Shaping a minibinder against a Stutzerimonas DUF1652 protein

A helical tyrosine, flanked by hydrophobic and charged side chains, marks this site on the DUF1652 domain-containing protein of the Stutzerimonas stutzeri group. Every structure and binding effect described here is computed, and none is measured.

Target sequence: MSTRIRLPEALAELRQYFLPLRLEAITTSPSTVSLTLIDPRAERATIDDIACGPTLDRSELFALIGQIEARLRLTKPDMLDWLLTHQETSTGR

Starting binder, 92 residues: SRAEEIGELLYRLMEELRGSPERAEILIRILYAVFDQYAEDDDVLAILDEVAGELLDYQKRNGGPRAIILAILRFRRRVRFWRPFRRRYRNQ

Co-folded model of the target and the binder:
């Protein structure tokens, strides 16, 4: 049985996932969100019109994460690179 | 056990596939498939993190392409996020 969580909890988990990038989220309709990611160099990436249901399971959550990462690769690839390589240094592992 | 069998298979595949970028990409896809299939098995998740770490170390030591290194780091981030997530929401 897959774990399902409600959208507000999923957004909180996304904020954790994308640390140390700062993630700001606005629900723009019952089924869409707009996300802004901000790195320590104050670069910003805004991702609009992300489709999202009221609850998510593992597959849907990782699809959402993958969509965010794909859009970052297209628009702010250095931000994505920094995020991924930062996990290596900040965890020490 | 299932986790031991998967571990043995993944380490054998790593030895066969890690030596070139194309083969390493195949291995990374296999890691994702195993993750999708065994997402609720803590022993398999631990093995996935371990194998990804070994693959990462190999690529860094052997001058592997940055795209491969980033793909491995991306995979590890997902596995390491998912394990505590499951525990936070297990009873909800």
């Amino acid at each position: 049985m897959s774990t399902r969580i409600r959208l507000p909890e999923a957004l909180a988990e996304l904020r954790q996932y994308f640390l140390p990038l700062r993630l700001e989220a606005i629900t723009t309709s019952p089924s869409t969100v707009s996300l802004t990611l901000i790195d320590p160099r104050a670069e910003r990436a805004t991702i609009d019109d992300i489709a999202c249901g009221p609850t998510l399971d593992r597959s849907e959550l990782f699809a959402l994460i993958g969509q965010i990462e794909a859009r970052l690769r297209l628009t702010k690839p250095d931000m994505l690179d920094w995020l991924l390589t930062h996990q290596e240094t900040s965890t020490g592992r | 056990s299932r986790a031991e069998e998967i571990g043995e298979l993944l380490y054998r595949l790593m030895e066969e596939l890690r030596g070139s970028p194309e083969r390493a990409e195949i291995l990374i896809r296999i890691l994702y498939a195993v993750f999708d299939q065994y997402a609720e098995d803590d022993d398999v998740l631990a093995i996935l993190d371990e194998v990804a770490g070994e693959l990462l170390d190999y690529q860094k030591r052997n001058g592997g392409p940055r795209a491969i290194i980033l793909a491995i780091l991306r995979f590890r981030r997902r596995v390491r996020f998912w394990r505590p997530f499951r525990r936070r929401y297990r009873n909800q």

The binder lays helix 4 across that tyrosine, target Y17, while helix 2 meets target R58 and F62. All swaps are in the binder, and each mutant is built on and compared with the best design so far.

Problem. Binder F81, on helix 4, nestles among target E13, Y17, L61, F62 and I65. What does F81V do?

Solution. It is predicted to weaken binding. Valine reaches only target Y17, probably leaving the hydrophobic patch underfilled.

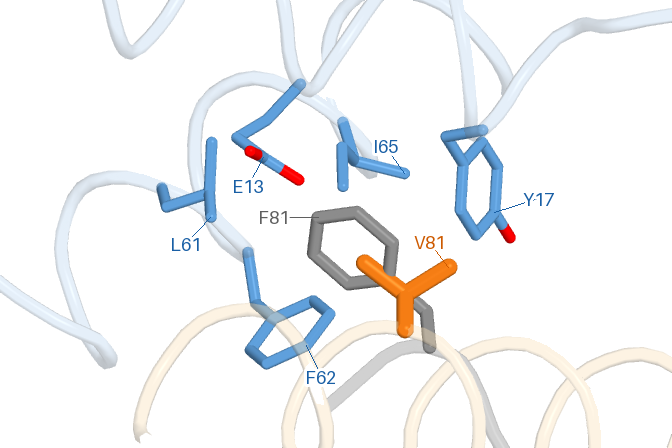
F81V beside target E13, Y17, L61, F62 and I65, with the old side chain gray, the new one orange and target residues blue. Each close-up shows one of several predicted models, with close polar atoms joined by dashes; the description keeps to bonds found in a majority of the models.

Problem. Further along helix 4, R88 forms a salt bridge with target E13, while Y89 hydrogen-bonds to that glutamate and touches target T3 and I5. How do F81M, R88H and Y89R fare together?

Solution. The result is a large predicted loss. Methionine retains the ring's partners except target E13, but H88 and R89 make no lasting contact. Losing the hold around that glutamate may be responsible, though no single swap can be blamed.

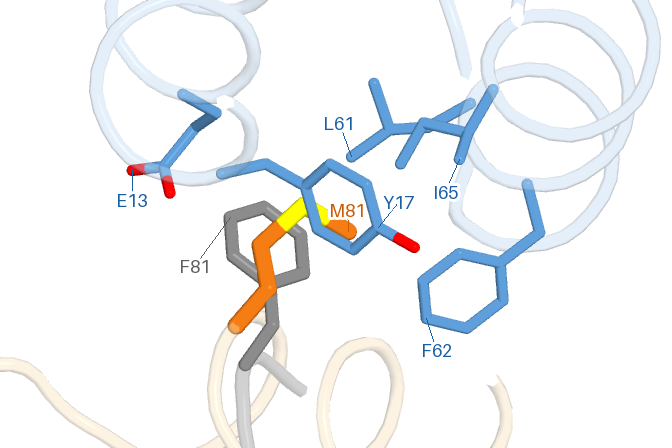
F81M with target E13, Y17, L61, F62 and I65.

Problem. L73, on helix 4, rests against target L84 and T85 and has a backbone hydrogen bond to target Q87. What follows from L73N?

Solution. Predicted binding is about unchanged, and the swap is not kept. Asparagine hydrogen-bonds to target Q87 and the backbone of target L84, which plausibly offsets the lost packing.

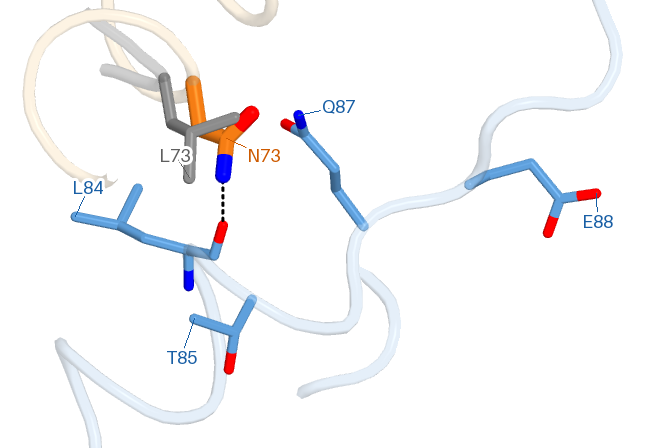
L73N with target L84, T85, Q87 and E88.

Problem. K60, on helix 3, pairs with target E88. R74, on helix 4, pairs with target E69 and touches target L84. What happens when K60A and R74K accompany F81Q at the hydrophobic patch?

Solution. There is no clear predicted change, and the starting design stays. The binder adopts a different pose: A60 meets target R58 and F62, K74 meets target Y17, and Q81 hydrogen-bonds to target R73. This therefore says little about glutamine in the original patch.

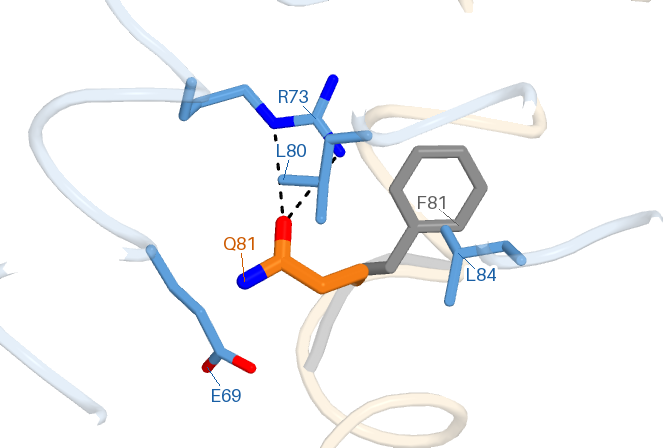
F81Q with target E69, R73, L80 and L84, the old binder overlaid on the new pose.

Problem. L73S and R74N replace helix 4 residues touching target L84, T85 and E69, while R76Y replaces one with no steady partner. What is the effect?

Solution. Predicted binding holds level, and nothing is carried forward. S73 hydrogen-bonds to target E88 and the backbone of target L84, and N74 to target E69, while Y76 stays free. These bonds may compensate for the lost salt bridge.

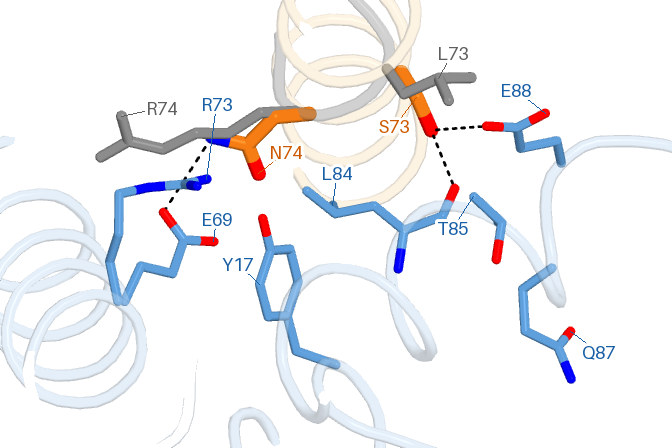
R74N and L73S near target E69, L84, T85 and E88.

Problem. On helix 4, R77 lies against target Y17, L83 and Q87 and hydrogen-bonds to the target backbone at Y17 and L19, while W82 covers target R58 and F62. Binder loop residue A39 also touches target R58. What do A39E, R77I and W82F do?

Solution. They bring a large predicted loss, and the binder cannot be placed reliably. Isoleucine cannot reproduce arginine's side-chain hydrogen bonds, but without a trustworthy pose that explanation is tentative.

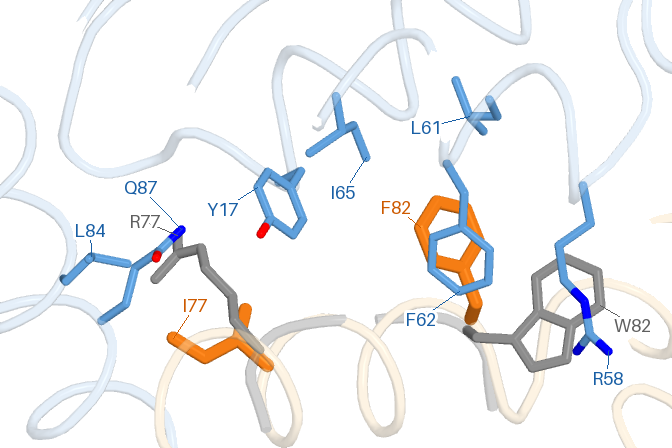
R77I and W82F near target Y17, R58, F62 and Q87.

Problem. Along helix 4, R66 pairs with target D81, R80 grazes target R93, and F85 sits against target I5, E13 and L61. How does a mutant with R66H, R80D and F85N compare?

Solution. Binding is predicted to weaken. H66 hydrogen-bonds to target D81, D80 has no partner, and N85 only brushes target E13 and Q16. Lost aromatic packing and lost charge pairing could both contribute.

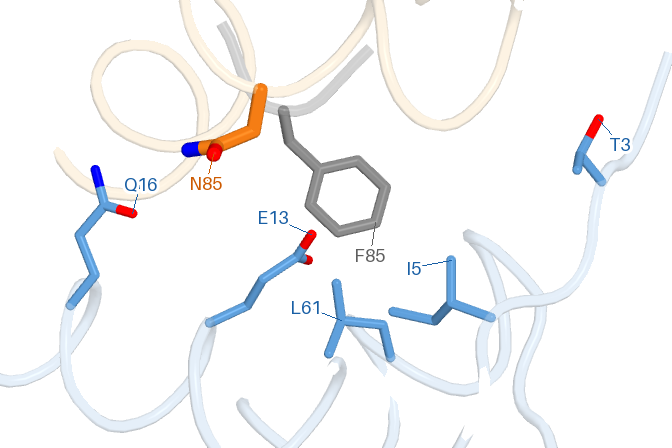
F85N with target T3, I5, E13, Q16 and L61.

Problem. Binder R77 and F81 both contact target Y17, and binder R80 skims target R93. What comes of R77N, R80Y and F81L?

Solution. This is a predicted loss. N77 still touches target Y17 and bonds to target Q87 but loses the backbone bonds. L81 keeps only target Y17 and F62, and Y80 makes glancing contact. Shorter reach at 77 and 81 is a likely cause.

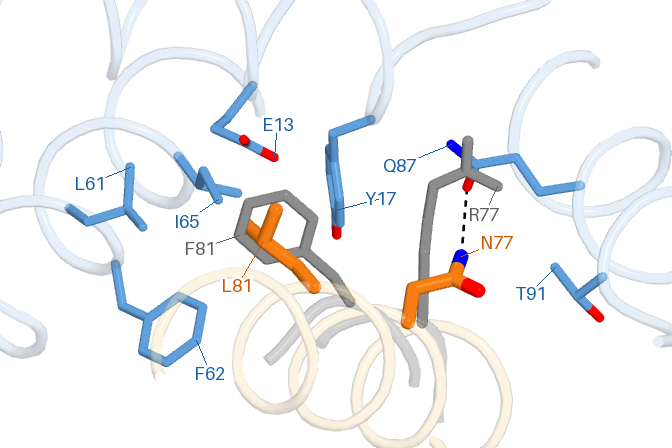
R77N and F81L near target Y17, L61, F62, I65 and Q87.

Problem. R29, on helix 2, has no steady contact with the target. What does R29D do?

Solution. It is predicted to strengthen binding, and this mutant becomes the best design so far. Aspartate has no target partner either, so the contacts do not explain the gain.

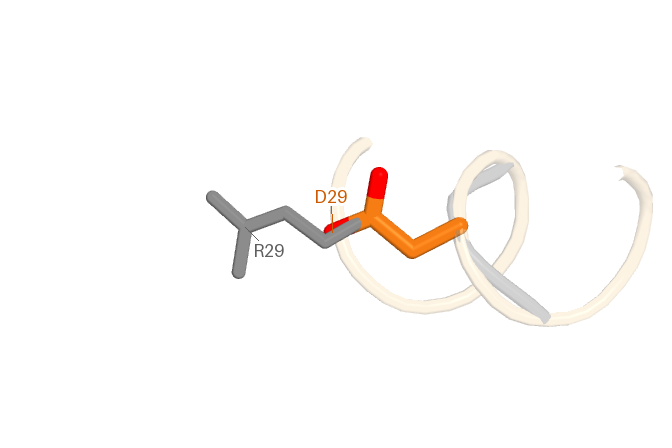
R29D, with no target residue near enough to draw.

Problem. R77K alters the residue bonded to the target backbone, R80A the one grazing target R93, and Y89M the ring against target T3, I5, E9 and E13. Where does this leave binding?

Solution. The prediction is about even, and the swaps are dropped. K77 keeps the backbone bond to target Y17, M89 touches target T3 and I5, and A80 is unengaged. Lysine, also long and positive, seems able to do much of arginine's job.

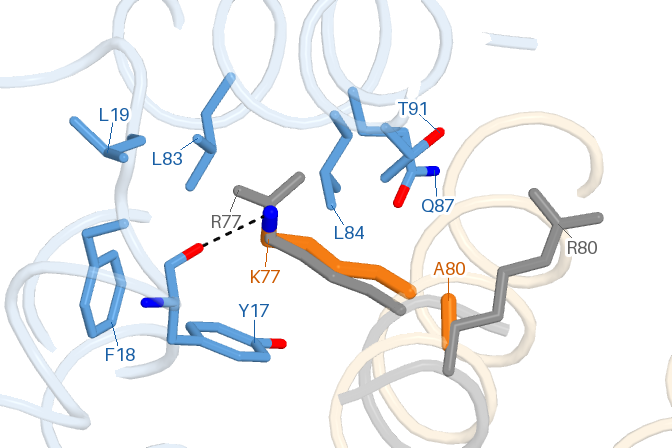
R77K and R80A near target Y17, L19, L83 and Q87.

Problem. Binder R88 forms a salt bridge with target E13. How does R88L fare?

Solution. A predicted loss follows. Leucine only brushes the glutamate, which also loses its hydrogen bond from binder Y89, and binder R66 and L70 release target D81. The salt bridge may help seat the whole helix.

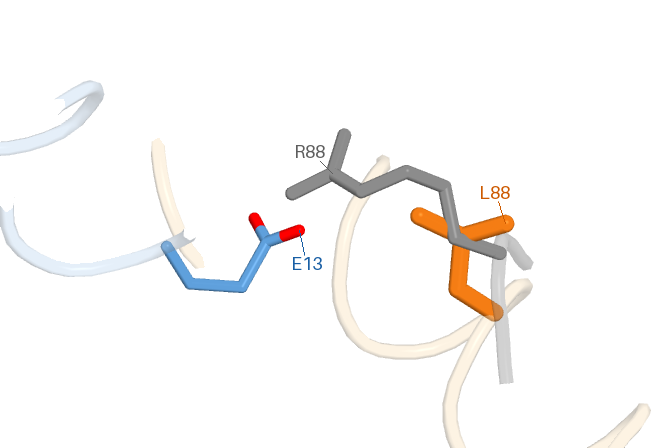
R88L beside target E13.

Problem. D36, on helix 2, pairs with target R58. On helix 4, R66 pairs with target D81, and W82 covers target R58 and F62. What do D36Y, R66K and W82H bring?

Solution. They are predicted to weaken binding. K66 preserves its salt bridge and H82 its partners, but Y36 disengages, and binder F35 loses target F62. Although binder E40 and H82 make new polar contacts with target R58, poorer packing nearby may outweigh them.

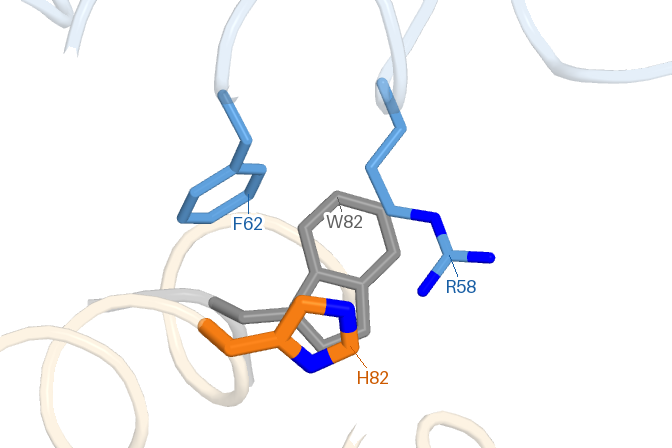
W82H with target R58 and F62.

Problem. Binder loop residue E40 has no steady partner, while R77 bonds to the target backbone and R80 skims target R93. What happens with E40S, R77S and R80F?

Solution. The predicted loss is large, and no dependable pose emerges. As with isoleucine and asparagine, a shorter, uncharged residue at 77 accompanies a loss. That implicates this position, although it has not been changed alone.

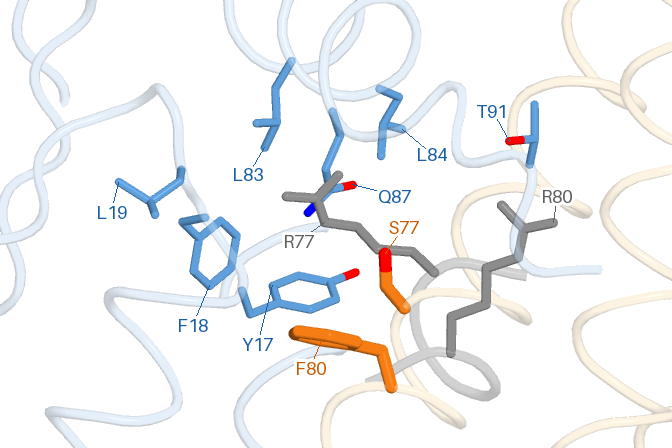
R77S and R80F near target Y17, L19, L83 and Q87.

Problem. Binder R80 makes only glancing contact with target R93. What does R80T do by itself?

Solution. It gives a predicted loss. Threonine has no target partner, binder R74 loses target L84, and binder Y89 loses target T3. Since alanine was tolerated here alongside other swaps, threonine's poorer fit to a helix may matter more than the missing arginine.

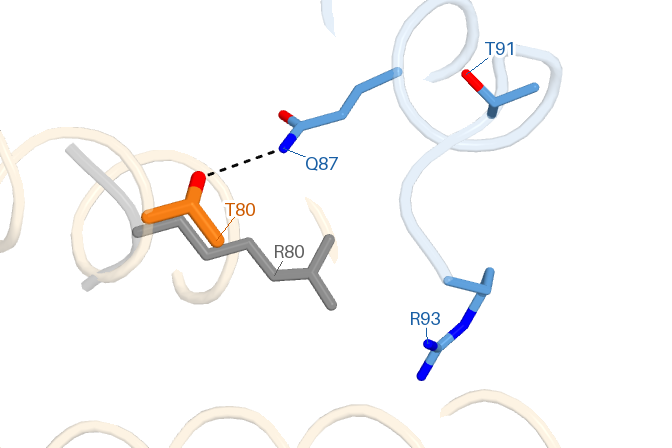
R80T with target Q87, T91 and R93.

Problem. V34 on helix 2 and E54 on helix 3 lack steady target contacts, whereas binder Y89 touches target T3, I5, E9 and E13. How do V34L, E54D and Y89R fare?

Solution. They yield a predicted gain, and all are carried forward. L34 and D54 remain unengaged, R89 touches only target I5, and binder F35 gains a backbone hydrogen bond with target R58. The cause is unclear, but Y89R now seems unlikely to explain the earlier large loss by itself.

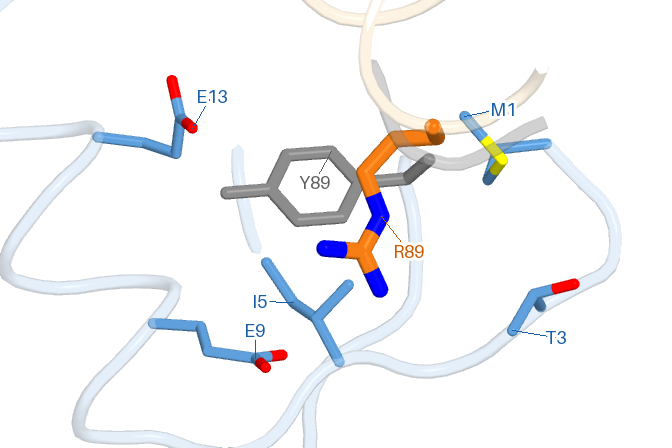
Y89R with target M1, T3, I5, E9 and E13.

Problem. A67, on helix 4, has no lasting target contact. What is the effect of A67S?

Solution. Predicted binding stays much the same, and alanine is retained. The added hydroxyl finds no target partner, which probably explains the indifference.

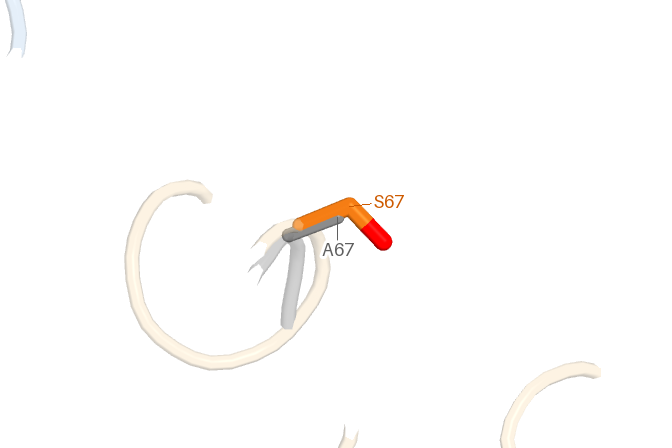
A67S, with no target residue within drawing range.

Problem. Y32, E50 and P84, on binder helices 2, 3 and 4, all lack steady target partners. What do Y32D, E50D and P84A do?

Solution. They are predicted to strengthen binding and join the best design so far. None of the new residues engages the target, but binder F35 now leans on target R58, and binder R77 bonds to the backbone of target L83, while some other contacts lapse. Removing proline may regularize helix 4, though that swap is not isolated.

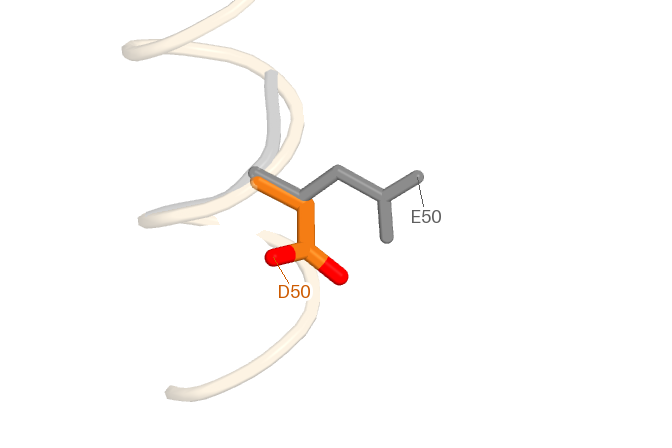
E50D, with no target residue close enough to show.

Problem. In the binder, A39 touches target R58, L73 lies against target L84, T85 and E88, and R89 brushes target T3 and I5. What results from A39Q, L73V and R89N?

Solution. Binding is predicted to weaken greatly. Q39 adds a hydrogen bond to target R58 and N89 remains marginal, but V73 loses target T85, and binder R77 loses its backbone bonds to target L19 and L83. Disturbing that arginine may be the cost, whichever swap causes it.

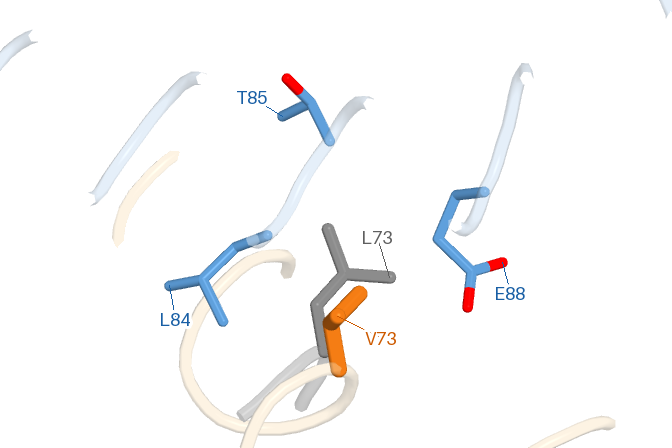
L73V with target L84, T85 and E88.

The best design overall carries R29D, Y32D, V34L, E50D, E54D, P84A and Y89R, for a large predicted gain over the start and a confidently modelled interface.

Final sequence: SRAEEIGELLYRLMEELRGSPERAEILIDILDALFDQYAEDDDVLAILDDVAGDLLDYQKRNGGPRAIILAILRFRRRVRFWRAFRRRRRNQ

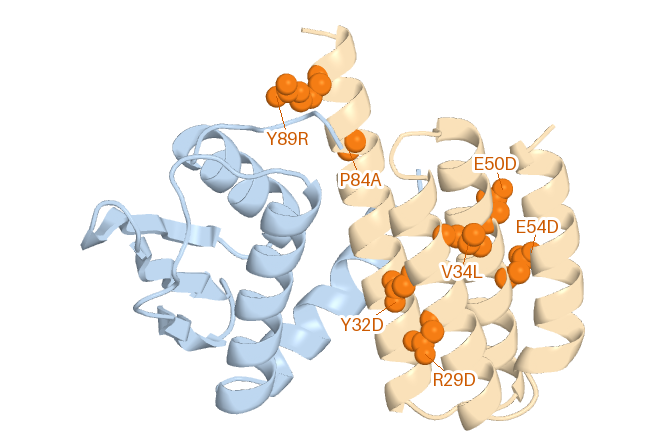
The final complex, with the target pale blue, the binder pale orange and side chains that differ from the start as orange spheres.

The predictions favor an interface carried by binder helix 4. In this pose, they favor phenylalanine at 81 against target Y17, L61, F62 and I65, a long positive side chain at 77 reaching the target backbone, and arginine at 88 facing target E13. Binder W82 and F85 extend the aromatic packing, and binder D36, R66 and R74 complement target R58, D81 and E69, though these positions were only changed in combination. Position 73 accepts leucine or a small hydrogen-bonding residue.

The predictions disfavor smaller aliphatic residues at 81, short uncharged ones at 77, leucine at 88 and threonine at 80. The predicted gains come from mutants that preserve the central contacts and mostly alter residues outside the interface.